A glutamine projects from a helix of the target, and the starting binder folds a loop and the beginning of a helix around it. The target is a JAB domain-containing protein from Cellvibrionaceae, and its partner is a 71-residue minibinder. Every structure and effect described here comes from computer prediction of the interface, and none has been measured.

Target sequence: MLEVIAKLPTEGILLIEEQAISIIESFKQDTPSATESAGVLIGEYRESQHIRIVDATKPCKYDRSTRFSFDRRSPQHQKSVLSAWRSSGNTQTWIGEWHTHPEDHPTPSSKDIYEWKKALPNRPMIMLIQGRKTRWIGISLKPEIICITDYLN

Starting binder: MSTEEKLIEALRDEDTDDDEIERLARELSKEDVSRIVREVGDEMEYPLPGGLKGWAELYREYADDLEELAQ

The glutamine is the target's Q78, on a helix that also presents P75, K79, V81, L82 and W85. Beside it lie the strand residues V40 and W94 and a loop carrying K61, Y62, R73 and S74. The binder meets this surface with the end of its first helix and the loop that follows, the start of its second helix, a loop around position 50 and its fourth helix. Both chains have a tyrosine at position 62.

The first step combines D18→N, Y62→R and L66→I in the binder. D18 lies against the target's Y62 and Q76 and hydrogen-bonds to S74 and Q76. The binder's Y62 rests on the target's Y62 and P75, while L66 only grazes that target tyrosine. The set is predicted to be very harmful, and no reliable bound arrangement emerges. Losing an acid and an aromatic ring from one patch may be responsible, but the mutations cannot be separated here.

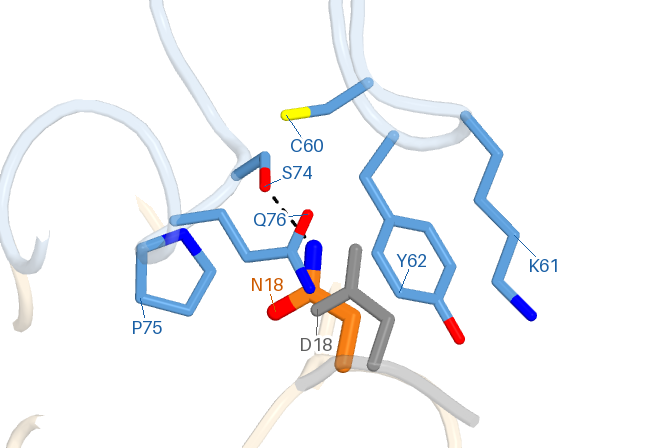
D18→N near the target's K61, Y62, S74 and Q76, with the old side chain gray, the new one orange and target residues blue. Only one of the repeated predictions is pictured each time, with dashes for its possible hydrogen bonds; some don't hold up in repeat predictions, and the text doesn't count them.

The next step, again from the starting design, makes E14→R, P47→Y, G50→I and L52→I. On the target, E14 touches S83 and forms a salt bridge with R86, P47 touches L82, the G50 backbone bonds to R123, and L52 lies against Q78, V81 and W94. Computed binding goes down, and the binder's placement becomes uncertain. An arginine facing R86 could be repelled, and replacing proline and glycine could reshape the loop.

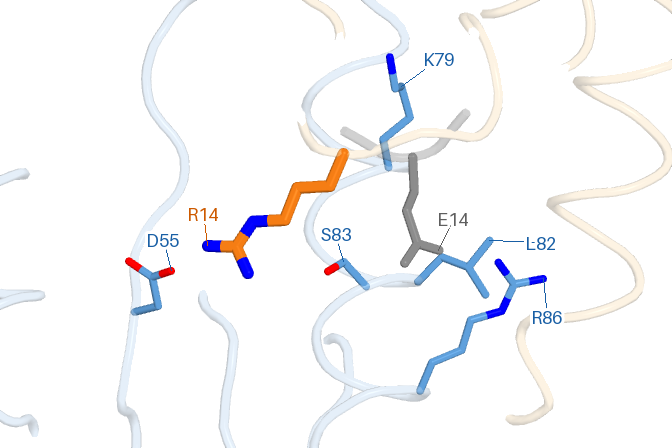
E14→R beside the target's K79, L82, S83 and R86.

G51→Q adds a side chain where the binder's loop only brushes the target's W94. It is predicted to impair binding severely, with no dependable model of the complex. So slight a contact does not explain the loss, though glutamine may suit the local backbone shape or space poorly.

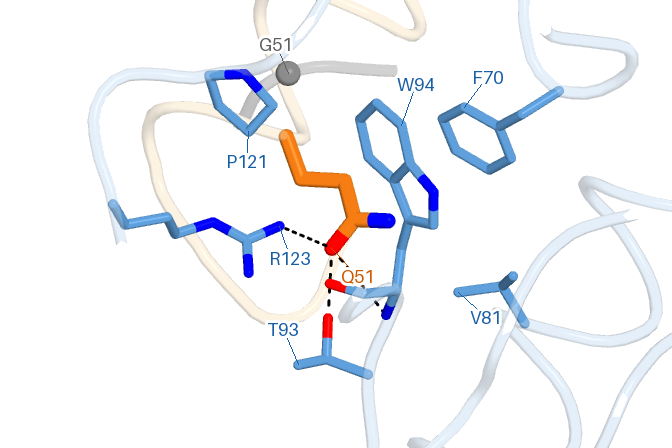
G51→Q near the target's V81, T93, W94 and R123.

D18→N is then tried alone, at the aspartate that bonds to the target's S74 and Q76. It is predicted to be harmful, and the docking is again uncertain. Asparagine has nearly the same shape but no charge, which suggests that the carboxylate matters, perhaps as a stronger hydrogen-bond acceptor close to the target's K61.

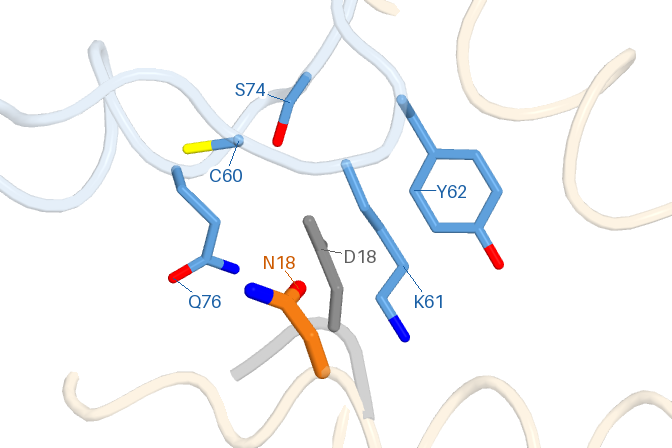
D18→N laid onto the earlier pose, with the target's K61, Y62, S74 and Q76.

Another step pairs D18→L with E22→W and L52→V. It touches the same aspartate, the salt bridge from E22 to the target's K61, and the leucine beside the target's W94. Computed binding drops steeply, leaving no trustworthy arrangement to inspect. Plausibly, hydrophobic side chains are poor substitutes for acids at this polar patch, although the shorter valine may also contribute.

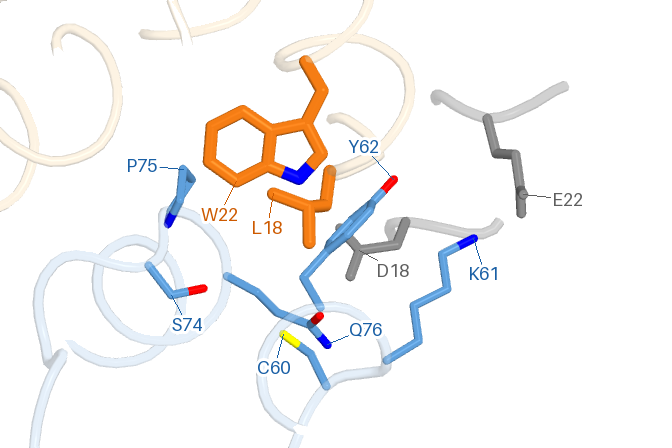
D18→L and E22→W near the target's K61, Y62, S74 and Q76.

K53→L alters a binder loop residue that hydrogen-bonds to the target's Q78 through its backbone. The mutation is predicted to diminish binding greatly, and the binder finds no convincing position. Leucine has the same backbone groups, so the contacts leave this unexplained.

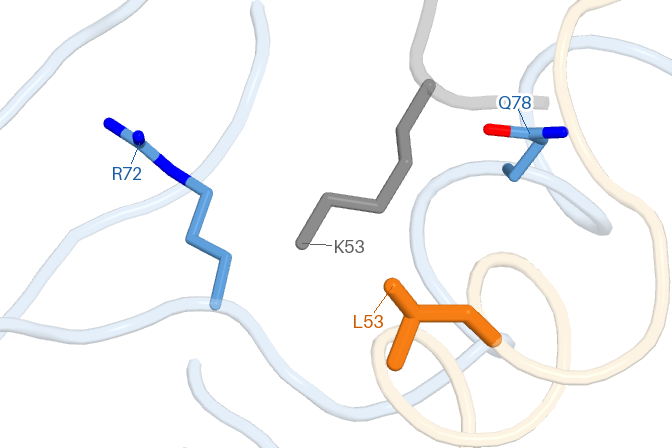
K53→L laid onto the earlier pose, beside the target's R72 and Q78.

In the binder's fourth helix, L58→Q replaces a leucine resting on the target's P75 and Q78. This is predicted to impair binding, and the resulting complex is too uncertain to read. A polar amide is probably a poorer cover for the proline ring.

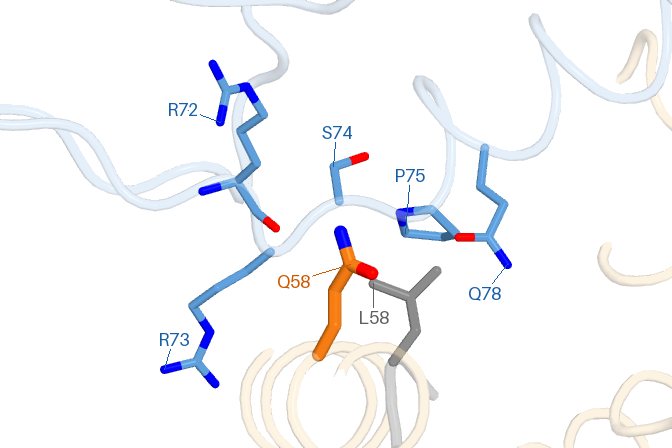
L58→Q laid onto the earlier pose, near the target's P75 and Q78.

K53→T returns to the lysine whose backbone holds the target's Q78. Computed binding goes down, again without a reliable placement. Since both leucine and threonine fare worse, lysine's charge or its unbranched chain may help the loop keep its shape.

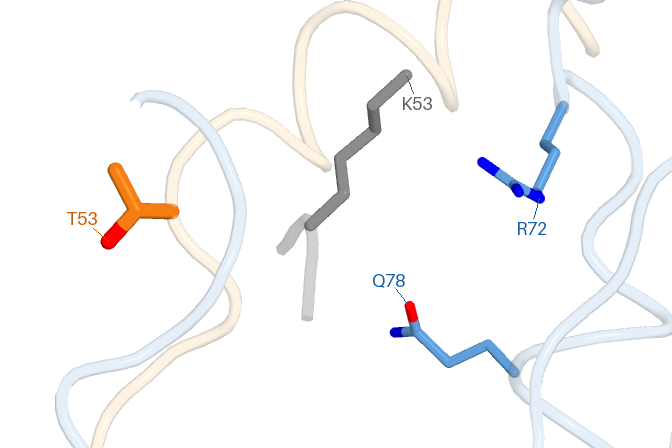
K53→T laid onto the earlier pose, beside the target's R72 and Q78.

L52→I now appears alone, at the residue lying against the target's Q78, V81 and W94. It is predicted to improve binding and becomes the running best. Isoleucine keeps Q78 and W94, exchanges V81 for V40 and H77, and adds a backbone hydrogen bond to Q78. Elsewhere, the bonds from binder L11 to target K79 and from binder D18 to target Q76 lapse. Moving the side chain's branch point seems to seat it better in this recess, a benefit not apparent when it came with other mutations.

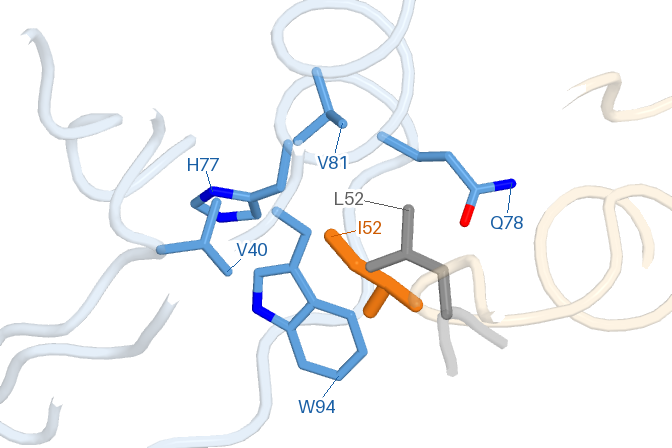
L52→I among the target's V40, H77, Q78, V81 and W94.

On that background come E14→T, E27→Q, L48→Y and G51→H. E14 here touches the target's K79, L82 and S83 and pairs with R86, while E27 has no lasting contact. L48 rests on the target's W85, and G51 skims Q78 and W94. Together they are predicted to boost binding, and all are carried forward. T14 keeps K79 and L82 but gives up the salt bridge, Y48 spreads across V81, L82 and W85, and H51 leans on Q78. The binder's L11 also regains its bond to K79. Broader coverage of the target helix may explain the gain, though no single mutation can be credited. Evidently position 51 need not be glycine.

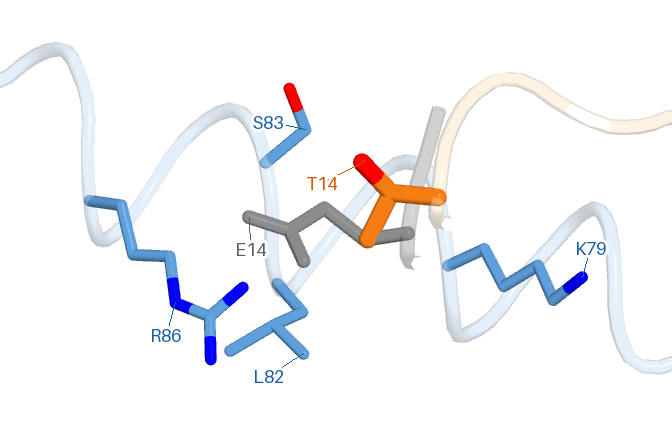
E14→T beside the target's K79, L82, S83 and R86.

G54→F places an aromatic ring where the binder only just reaches the target's Q78. It is predicted to be very harmful, and no credible complex forms. There is probably too little room for so large a group.

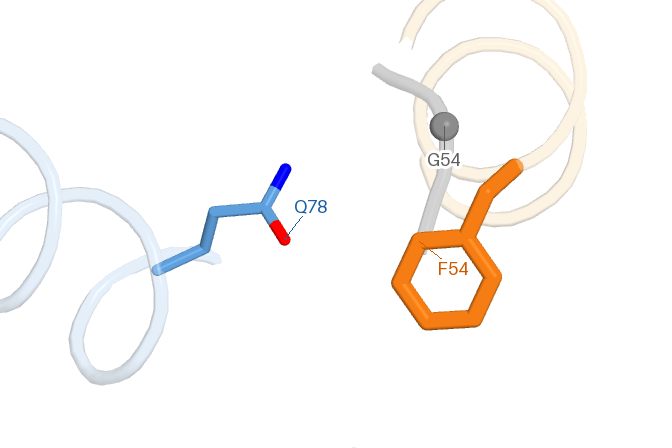
G54→F laid onto the earlier pose, next to the target's Q78.

A10→K changes a residue in the binder's first helix whose backbone bonds to the target's K79. It is predicted to be harmless but no improvement, so the running best keeps alanine. The bond persists, as one would expect if the side chain plays little part.

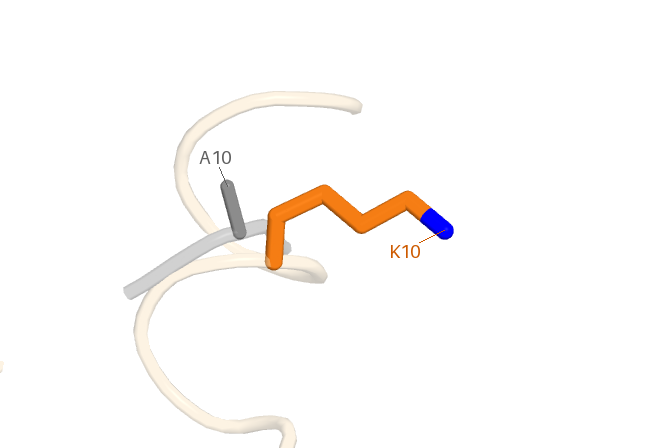
A10→K, with no target residue close enough to be drawn.

The following step makes P49→L, I52→R and D65→N. P49 touches the target's W85, I52 occupies the recess at V40 and W94, and D65 touches the target's Y62. Computed binding goes sharply down. L49 reaches V81 and W85 and N65 retains its contact, but R52 leaves the recess for a salt bridge with the target's D71. The binder's Y48 loses L82 and W85, and its K53 loses the bond to Q78. A charge unsuited to the recess may have displaced the loop, though the lost proline could share the blame.

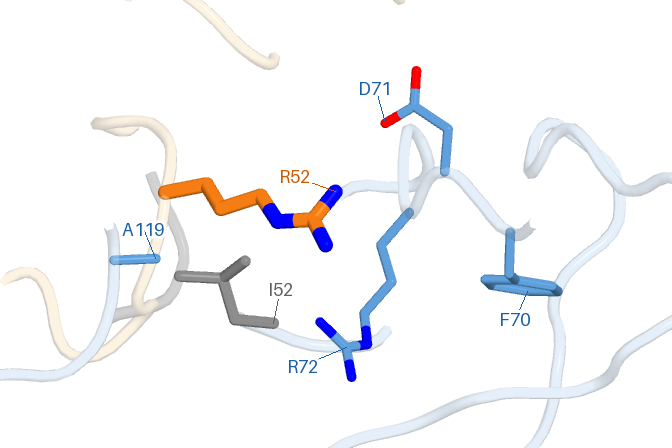
I52→R with the old binder laid onto the new pose, near the target's F70, D71 and R72.

L69→V shortens a residue near the binder's end that makes only glancing contact with the target's Y62. It is predicted to be helpful and joins the running best. Valine touches just as lightly. The binder's D18 gains a backbone bond to Q76, while its W55 loses L82 and its E61 loses a salt bridge to R73. These shifts give no clear reason for the gain.

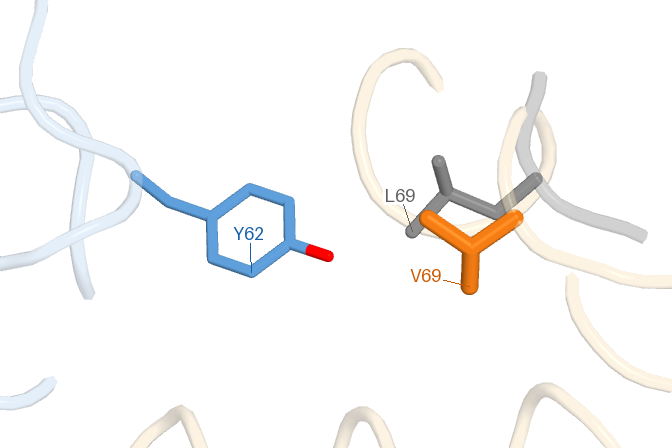
L69→V near the target's Y62.

D42→I, Y46→K and G54→S come next. In the running best, neither D42 nor Y46 holds a stable contact, and G54 is at the fringe of the target's Q78. The trio is predicted to improve binding and is kept. The new residues make no more contact than the old, but the binder's Y48 moves from W85 to lie against and hydrogen-bond with R86, and its H51 gains V81. The effect is probably indirect, through the set of the loop. Position 54 accepts a small serine, at least in this company.

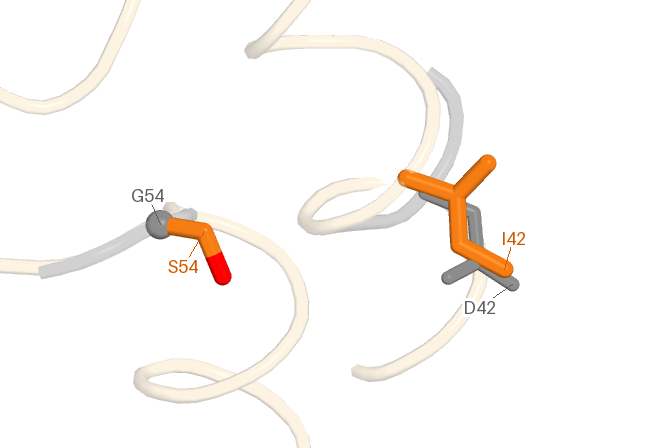
G54→S and D42→I, with no target residue close enough to be drawn.

L58→F enlarges the binder residue covering the target's P75 and Q78. It is predicted to diminish binding. The ring additionally reaches R73 and S74, but the binder's D18 loses its backbone bond to Q76, Y48 slips from R86 back to W85, and H51 trades V81 for Q78. Extra bulk may nudge the whole binder, so that more local contact makes a poorer overall fit.

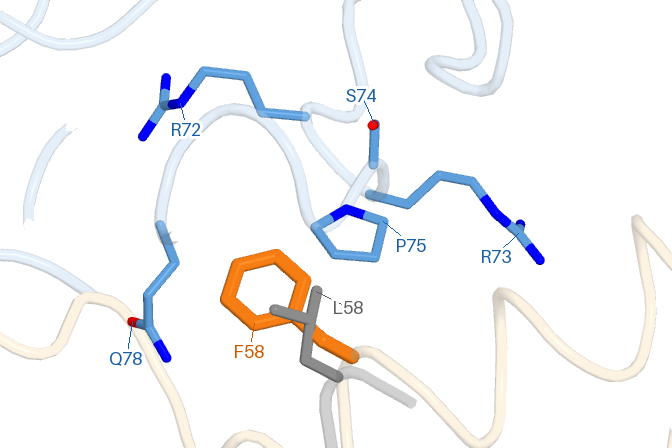
L58→F against the target's R73, S74, P75 and Q78.

A further step combines D15→L, D18→W, Y48→V and Y62→L in the binder. D15 has no persistent partner, D18 bonds to the target's S74 and Q76, Y48 engages L82 and R86, and the binder's Y62 lies on the target's Y62 and P75. The combination is predicted to impair binding greatly. L15 grazes Q76, W18 lies on the target's K61, Y62 and P75 without the hydrogen bonds, V48 retains only L82, and L62 keeps the tyrosine's partners. The binder's A10 and T16 also lose their backbone bonds to K79. The missing polar contacts are a likely cause, consistent with the earlier replacements of D18.

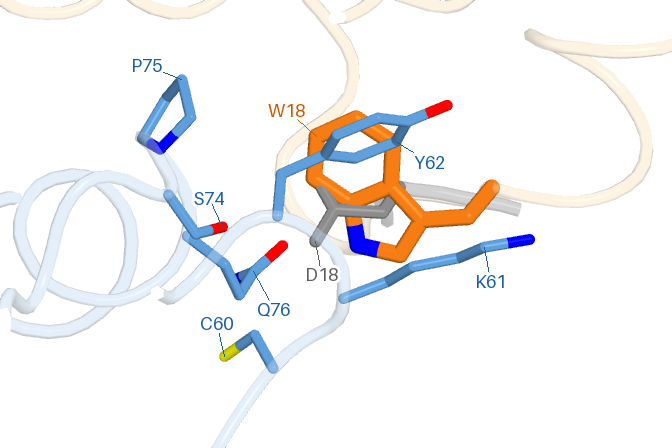
D18→W near the target's K61, Y62, S74, P75 and Q76.

The best design overall carries E14→T, E27→Q, D42→I, Y46→K, L48→Y, G51→H, L52→I, G54→S and L69→V. Its computed binding is far above that of the start, and its interface is modelled with confidence.

Final binder: MSTEEKLIEALRDTDTDDDEIERLARQLSKEDVSRIVREVGIEMEKPYPGHIKSWAELYREYADDLEEVAQ

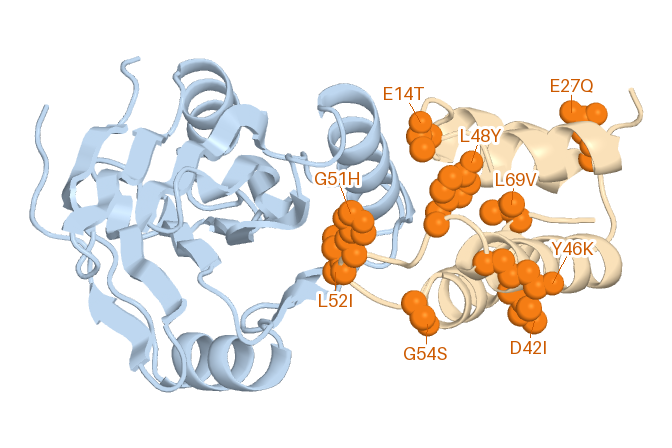
The final complex, with the target pale blue, the binder pale orange and side chains that differ from the start as orange spheres.

The predictions favor a binder that holds the target's Q78 with the backbone of positions 51 to 53 and its K79 with the backbone of positions 10, 11, 13 and 16. Among binder side chains, they prefer isoleucine at 52 for the recess by V40 and W94, lysine at 53, and a medium-sized, nonpolar leucine at 58 over P75. Aspartate is favored at 18, facing S74 and Q76, and the best design keeps acids at 19 and 22 for the target's K61 and at 65 for its R64 and R73. The binder's W55, Y59 and Y62 supply aromatic cover from L82 to the target's Y62. Tyrosine at 48 and histidine at 51 add both packing and hydrogen bonds, though their support comes only from combined mutations.

The models argue against removing the charge at 18, putting glutamine at 51, replacing K53 with leucine or threonine, placing a large ring at 54, or making 58 polar or bulkier. With less certainty, they also disfavor a charged side chain at 52.